The target is a subtilisin inhibitor domain-containing protein from Streptosporangiales.

Target sequence: MSFVLTAARRLAALGLCAAATLAGPFATLPAHAAAGADLYITVTPRDGGAYSMHLTCDPDGGLHPYPGAACDALRSVDGYLRDLEVDPGPCPMIWDPVEVEAQGHWYGRPESYYEEFPNRCVLERELGPVAG

Starting minibinder sequence: QQELEEKPIEKEENGIYAFDIRTKDGKAYILGFAKTKKLAEELKEELRKNILTIESMRRIGKKFGMSVKERKKKKKTILTLKKEDGVIVAPIYR

Predicted complex (target, then binder):
């Protein structure tokens, strides 16, 4: 484990290696807690303009525009993206396909997801904020 | 047998023929897309003449040589029937 932080400014608060002698909550060397969940999500429209996001949950964050809402949606289905149905309703009959792929872990469980949608409206109805 | 509402088949600017079918209560709303008008008409008519269940959708997929992907949700199963020149996306409520 690298505690180095960077600078001593690690905050003393991160000195896990000195566990036995100095800091109150001693840092353990191996690692800081990983997020409870992490997902790498890629959205690929037919005409280019694919984008990727990294979503973490617990804590909610990552490189994702709506991490709180996305994690709330996923928590409601225990992280099973295939079960998401955020805002069911009708969509226009427009053929503008878009693919979504996601890979990662939900509290230790590996997750893998792939779906093709006929247009963005259908994608939004099912995945909501998860797709950014 | 459900009462169905539907829009006419429309040709999109990209050359794709599109249609939808839904019940008046909104429970089944199907999107269909085809590269030719003939295929769109055949798919739409087949969907209209059947009671739309998971089993009948599987039968329609087989009849038209379409692959069938089923995604089970809490209250419905979403079926995607797909081949090179046609796609149907159909939520079927249990």
């Amino acid at each position: 484990m690298s505690f180095v932080l960077t600078a001593a400014r690690r905050l003393a608060a991160l000195g896990l290696c000195a566990a036995a002698t100095l800091a109150g909550p001693f840092a353990t060397l191996p690692a800081h807690a990983a997020a409870g969940a992490d997902l790498y999500i890629t959205v690929t429209p037919r005409d280019g303009g694919a984008y990727s996001m990294h979503l973490t949950c617990d804590p909610d964050g990552g490189l994702h525009p709506y991490p709180g809402a996305a994690c709330d949606a996923l928590r409601s289905v225990d992280g099973y993206l295939r079960d998401l149905e955020v805002d069911p309703g009708p969509c226009p009959m427009i053929w503008d396909p878009v693919e979504v792929e996601a890979q990662g872990h939900w509290y230790g469980r590996p997750e893998s997801y792939y779906e093709e949608f006929p247009n963005r409206c259908v994608l939004e109805r099912e995945l909501g904020p998860v797709a950014g | 047998q459900q009462e169905l509402e539907e829009k006419p088949i429309e040709k999109e600017e990209n050359g794709i023929y599109a249609f939808d079918i839904r019940t008046k209560d909104g429970k089944a709303y199907i999107l269909g897309f085809a590269k030719t008008k003939k295929l769109a008409e055949e798919l739409k008519e087949e969907l209209r003449k059947n009671i739309l269940t998971i089993e009948s959708m599987r039968r329609i997929g087989k009849k038209f040589g379409m692959s069938v992907k089923e995604r089970k949700k809490k209250k419905k199963t979403i079926l995607t029937l797909k081949k090179e020149d046609g796609v149907i996306v159909a939520p079927i409520y249990r």

All structures and effects reported here come from computational prediction rather than measurement.

## Mutant 1: E12D+N14Q

If E12D+N14Q is made, binding is predicted to be far poorer. In the starting design, binder E12 and N14 hydrogen-bond to the backbone of target W95, and E12 lies against target I94 and W95. The mutant cannot be placed reliably, and neither mutation can be blamed alone. The starting design remains the incumbent.

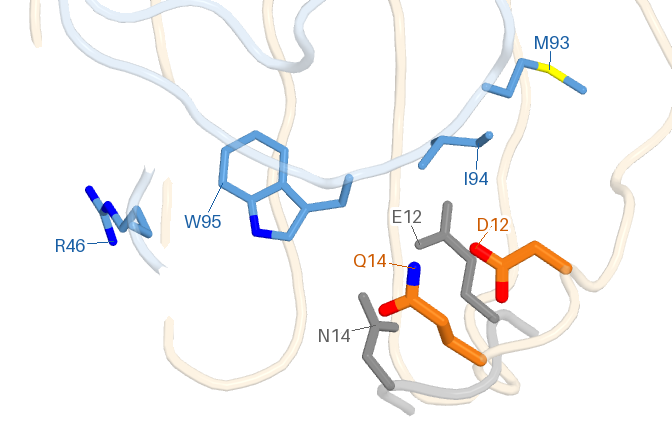
E12D+N14Q near target M93, I94 and W95, with old side chains gray, new ones orange and target residues blue. Each close-up shows one of several predicted models, with close polar atoms joined by dashes; only those that persist from model to model count as bonds in the text.

## Mutant 2: V89E+P91T

The V89E+P91T mutant is expected to gain affinity and becomes the incumbent. On binder strand 7, E89 keeps valine's contact with target P118, while position 91 makes no lasting contact before or after. Binder R22 now meets target P90, but E89 sits near the like-charged target E126, so the contacts explain the gain poorly.

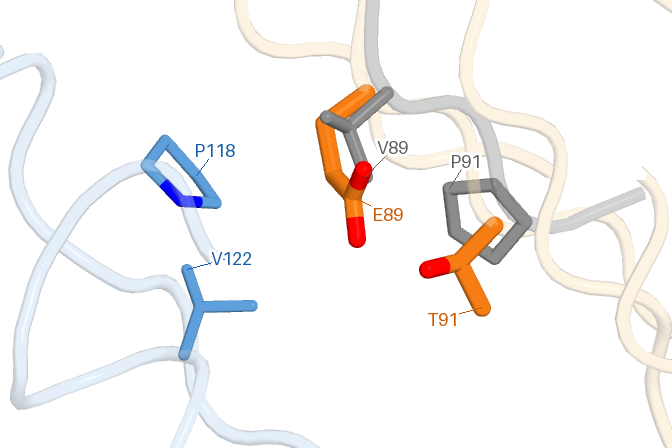
V89E+P91T with target P118 and V122.

## Mutant 3: E12R+R22P

The predicted effect of E12R+R22P is much weaker binding. Binder E12 had engaged target I94 and W95, and binder R22 target P90; no dependable complex now emerges. Charge reversal could be responsible, as could a proline interrupting the backbone hydrogen bonds of strand 3.

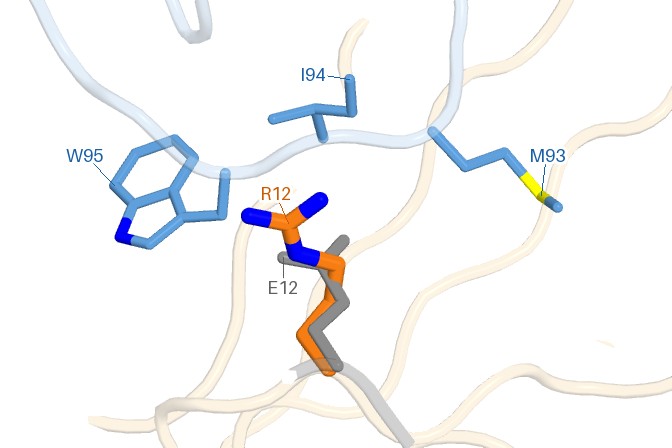
E12R beside target M93, I94 and W95.

## Mutant 4: K73H+K74Y

As modelled, K73H+K74Y may well bind far less tightly than the incumbent. In this binder loop, H73 still hydrogen-bonds to the target backbone but lacks lysine's salt bridge to target E126, and Y74 loses a backbone hydrogen bond to target E85. Binder R71 also releases target E126, suggesting that charge pairing suffers even though binder K76 takes up that glutamate.

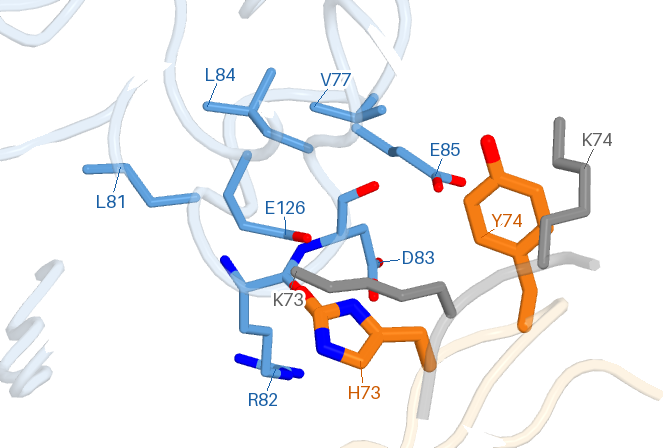
K73H+K74Y near target R82, D83, E85 and E126.

## Mutant 5: E12N+K76S

With E12N+K76S, binding is expected to be far better, and both mutations join V89E+P91T in the incumbent. On strand 2, binder N12 gives up packing against target I94 and W95 but hydrogen-bonds to the backbone of target M93 as well as W95. On strand 6, binder S76 replaces lysine's packing against target E85 with a hydrogen bond. Binder N14 also gains contact with target M1, and binder I16 with target M1 and F3. Either mutation could account for the improvement.

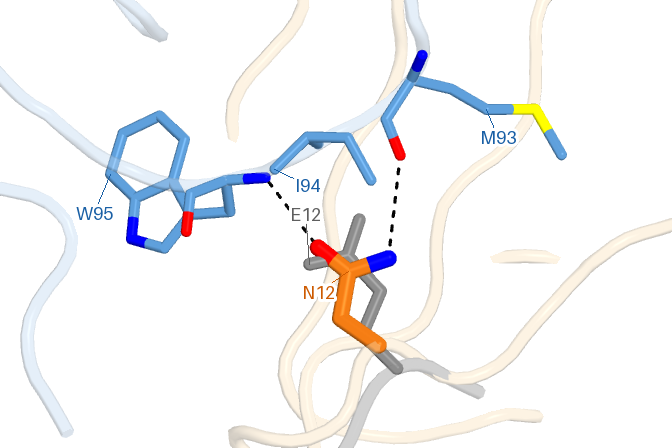
E12N alongside target M93, I94 and W95.

## Mutant 6: N12Q+I54P

The N12Q+I54P mutant is predicted to keep the incumbent's affinity and is not adopted. The longer amide of binder Q12 preserves the backbone hydrogen bonds to target M93 and W95. Binder position 54, in helix 2, has no persistent target contact as either residue.

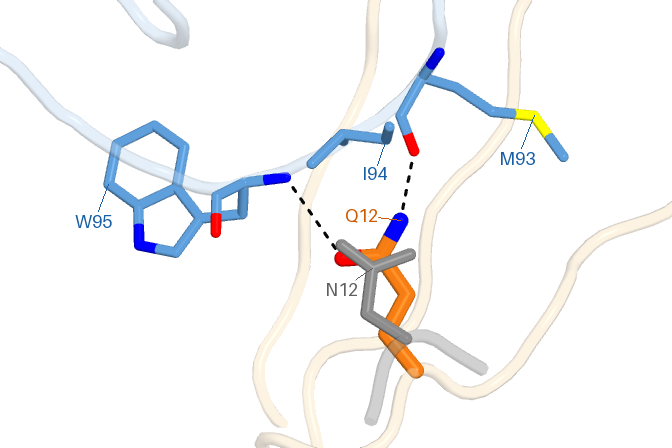
N12Q with target M93, I94 and W95.

## Mutant 7: A34V+K69R

The expected effect of A34V+K69R is binding that is neither stronger nor weaker, so the incumbent stays. Arginine conserves the positive charge at binder position 69 and its salt bridge to target E115. Binder V34 loses only alanine's glancing contact with target F3.

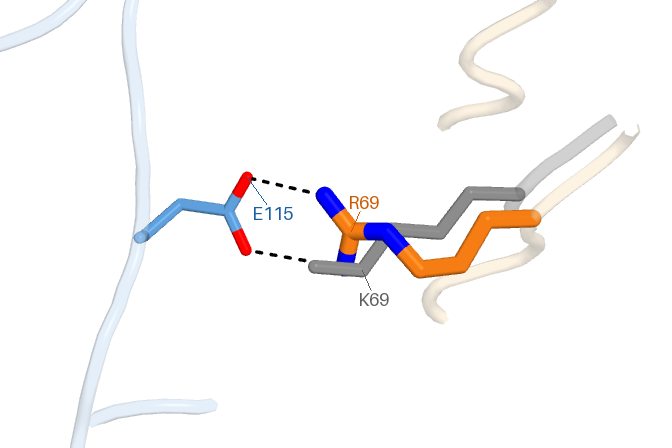
K69R beside target E115.

## Mutant 8: N12E+K74R

By prediction, N12E+K74R may well bind as tightly as the incumbent, which is retained. Binder E12 resumes its original contacts with target I94 and W95, while binder R74 merely grazes target E85, where lysine made a backbone hydrogen bond. Tolerance of this reversion hints that K76S contributed much of the earlier gain, although K74R clouds the comparison.

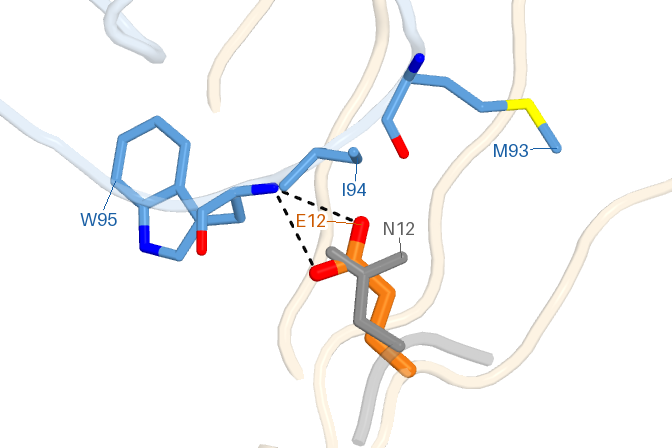
N12E near target M93, I94 and W95.

## Mutant 9: I16F+R71Y

If I16F+R71Y is made, computed binding is much poorer. On strand 5, binder Y71 rests against target R82, forfeiting arginine's salt bridges to target E115 and E126. Binder F16 keeps target W95 but loses target M1 and F3. Those two contacts also vanish without penalty in mutants 7 and 8, making the lost charge the likelier cause.

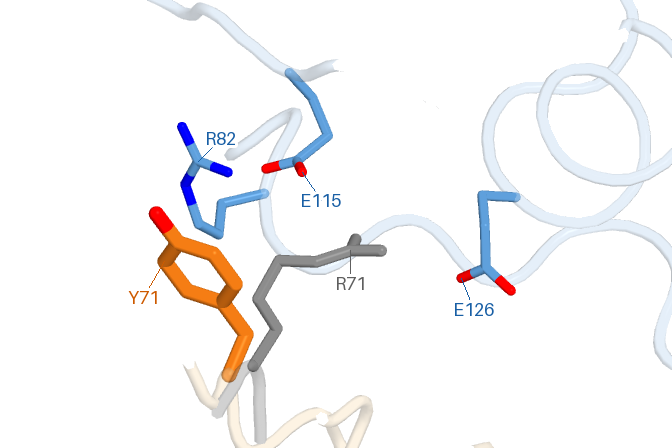
R71Y among target R82, E115 and E126.

## Mutant 10: R71A+K73L

The R71A+K73L mutant is predicted to lose much affinity. Binder R71 had paired with target E115 and E126, and binder K73 with target E126 and the backbone of target R82 and L84. Neither new side chain offers charge or hydrogen bonds, which may explain why the mutant finds no convincing placement.

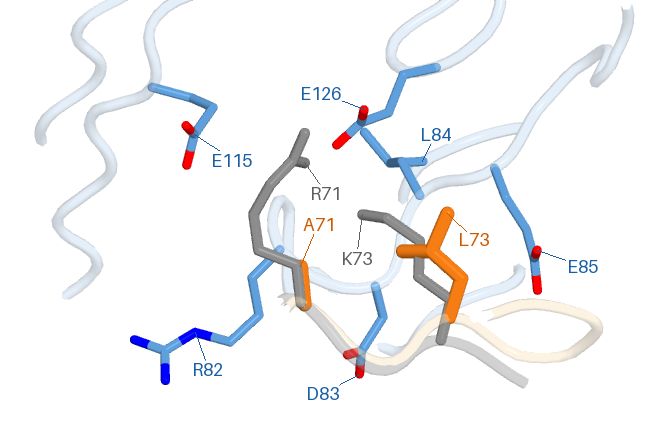
R71A+K73L laid onto the incumbent's pose, near target R82, L84, E115 and E126.

## Mutant 11: K7I+L31F

The modelled effect of K7I+L31F is far weaker binding. Binder K7 and L31, on strands 1 and 4, both press against target M93 in the incumbent. The mutant's arrangement is uncertain, but a branched isoleucine or a rigid ring could distort the fit around that methionine.

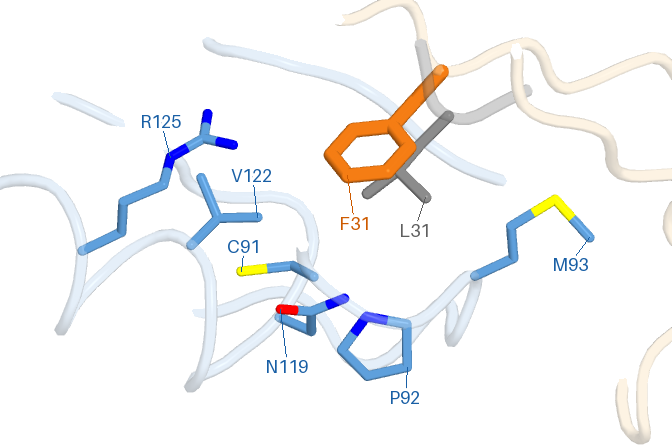
L31F near target C91, P92, M93 and V122.

## Mutant 12: K69L+K73Y

K69L+K73Y may well bind far less tightly than the incumbent, according to the prediction. It removes the binder charges that paired with target E115 and E126, respectively. No trustworthy complex results, consistent with these acidic residues favoring basic partners.

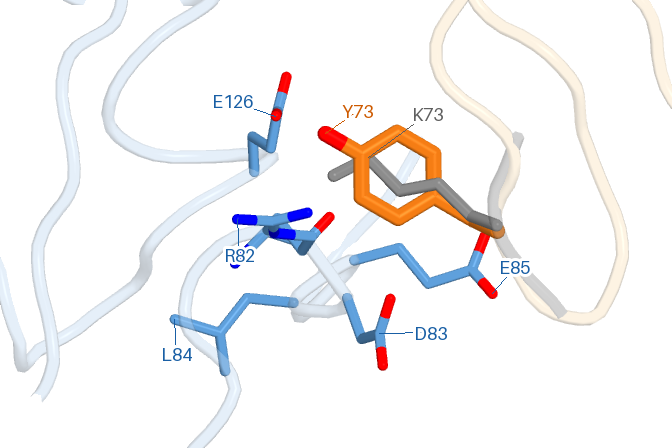
K73Y laid onto the incumbent's pose, beside target R82, L84, E85 and E126.

## Mutant 13: R22V+K82H

If R22V+K82H is made, binding is expected to be comparable, and the incumbent stands. The shorter binder V22 only brushes target P90, and binder H82 loses lysine's salt bridge to target E116. These contacts appear dispensable, so salt bridges here probably differ in value.

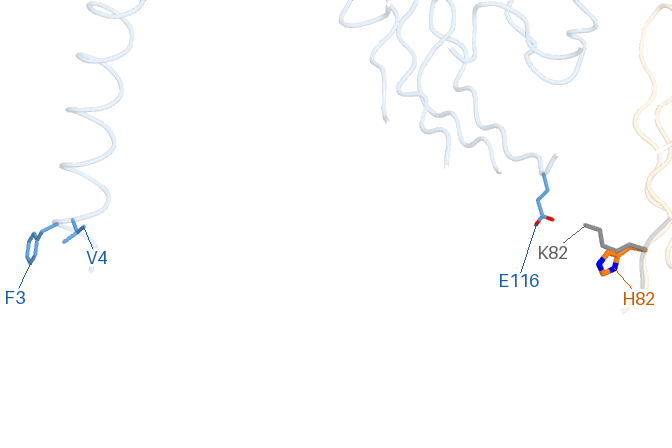
K82H with target F3, V4 and E116.

## Mutant 14: L31A+V87F

The L31A+V87F mutant is expected to lose affinity sharply. Binder A31 no longer reaches target M93, while binder F87 keeps target W95 and exchanges target F3 for P118. A gap beside the methionine is a plausible cause, though the added ring may contribute.

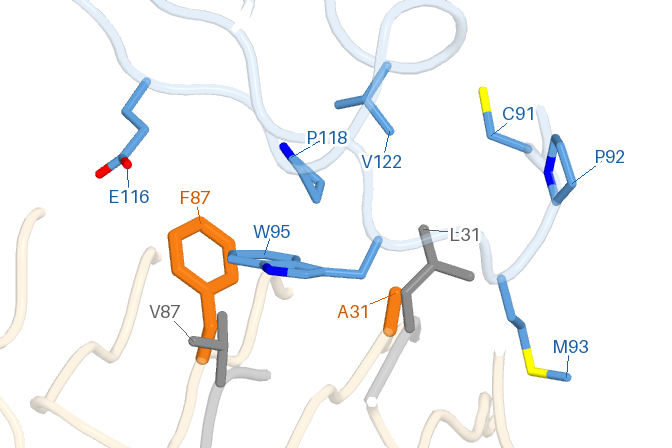
L31A+V87F around target M93, W95 and P118.

## Mutant 15: F19I+L31R

The computed effect of F19I+L31R is much weaker binding. Binder F19 had only skirted target M93, whereas binder L31 packed against it. With no reliable structure the cause is uncertain, but a long, charged arginine seems ill suited to this hydrophobic contact.

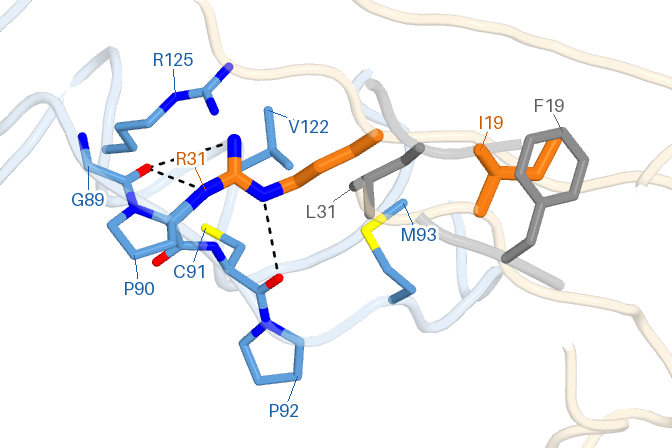
F19I+L31R near target P90, M93, V122 and R125.

## Mutant 16: A18S+Y29W

As modelled, A18S+Y29W may well bind much less tightly than the incumbent. Binder S18 keeps alanine's contact with target M93 and adds a hydrogen bond to its backbone. Binder W29 retains target P90 but trades target G89 for R125. The contacts offer no clear explanation; polarity beside the methionine or the larger ring may be costly.

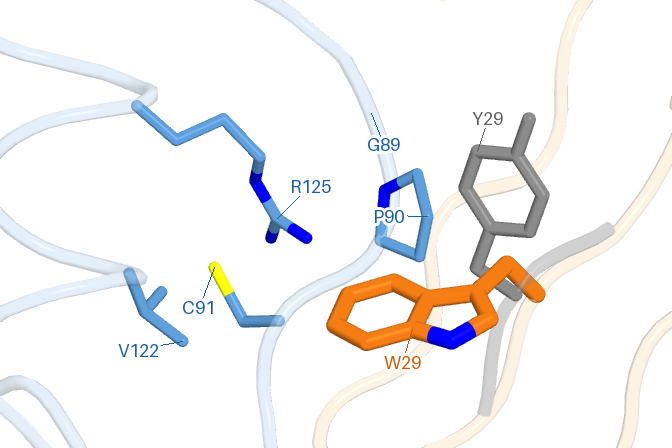
Y29W beside target G89, P90 and R125.

## Mutant 17: N12Q+K75R

With N12Q+K75R, binding is predicted to be comparable, leaving the incumbent in place. Binder Q12 again bonds to the backbone of target M93 and W95. Binder R75 adds a salt bridge to target E85 and contact with target P88, apparently without net benefit.

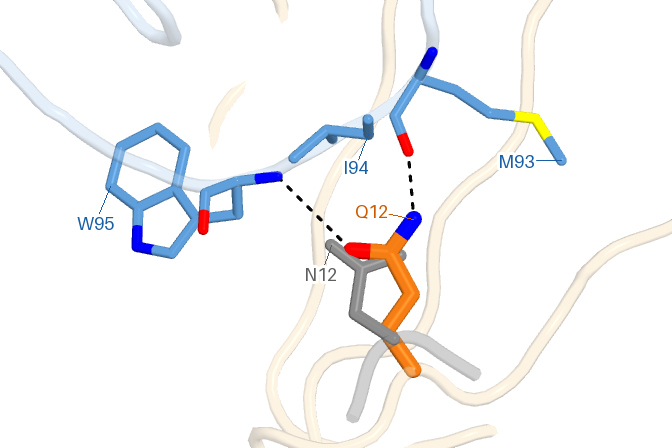
N12Q alongside target M93, I94 and W95.

## Mutant 18: F33L+K75M

The F33L+K75M mutant is predicted to suffer a large loss of affinity. Binder F33, on strand 4, had spanned target F3, M93, I94, W95 and P118, while binder K75 lay against target E85. The mutant has no well-defined placement. Leucine may be too small for that broad patch, although the lost charge could also matter.

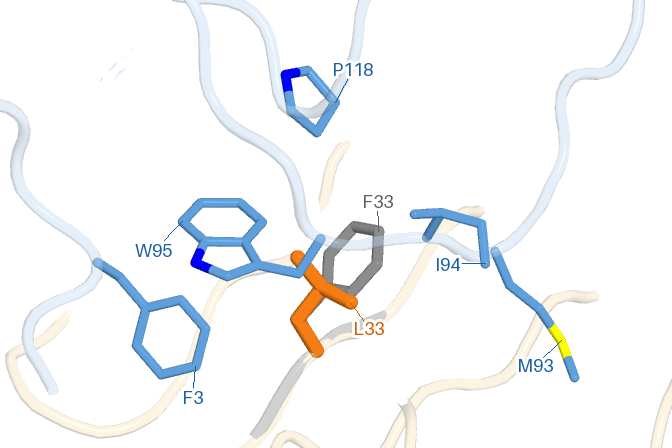
F33L laid onto the incumbent's pose, among target F3, M93, I94, W95 and P118.

## Mutant 19: G86I+Y93M

The expected effect of G86I+Y93M is essentially unchanged binding, and it is not carried forward. On binder strand 7, methionine takes over tyrosine's contact with target P88, suggesting that a ring is unnecessary there. Binder I86 loses only a marginal contact with target F3.

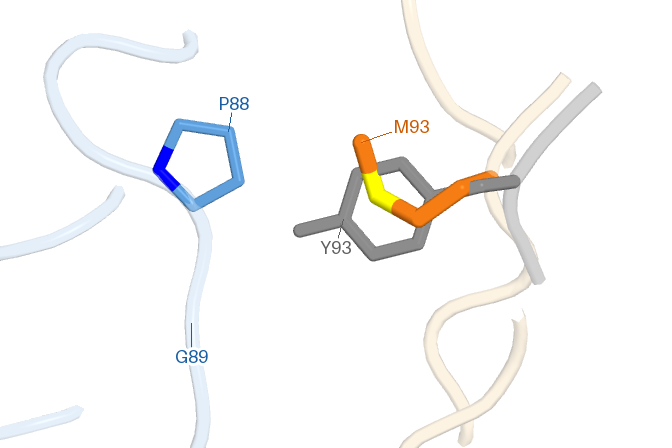
Binder mutation Y93M near target P88 and G89.

## What the predictions favor

The best design overall is mutant 5, carrying E12N+K76S+V89E+P91T. It has a confidently modelled interface and is predicted to bind far better than the starting design.

Final sequence: QQELEEKPIEKNENGIYAFDIRTKDGKAYILGFAKTKKLAEELKEELRKNILTIESMRRIGKKFGMSVKERKKKKSTILTLKKEDGVIEATIYR

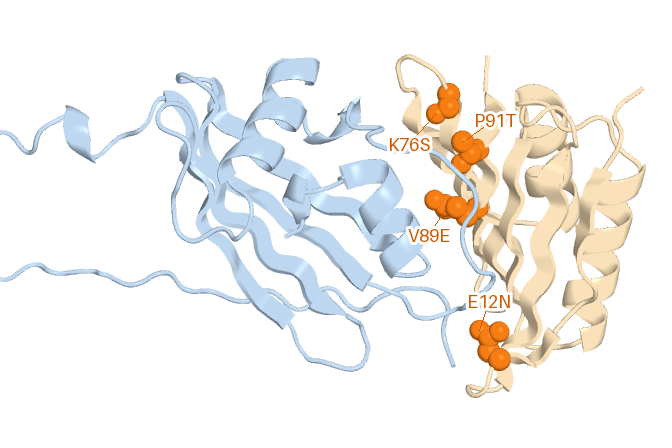
The final complex, with the target pale blue, the binder pale orange and side chains that differ from the start as orange spheres.

The predictions favor a closely fitted hydrophobic surface around target M93, W95 and P118, with leucine at binder position 31 and phenylalanine at 33, supported by binder I16, A18 and V87. Binder Y29 covers the adjoining target G89 and P90. They also favor basic side chains at binder positions 69, 71 and 73, facing target E115 and E126. A small hydrogen-bonding serine at binder position 76 appears to suit target E85, while binder position 12 accepts asparagine, glutamine or glutamate against the target backbone.

Changes to avoid include resizing or charging binder L31, shrinking F33, neutralizing R71 or K73, and placing aspartate or arginine at position 12. Because every mutant pairs two mutations, these individual preferences remain inferences.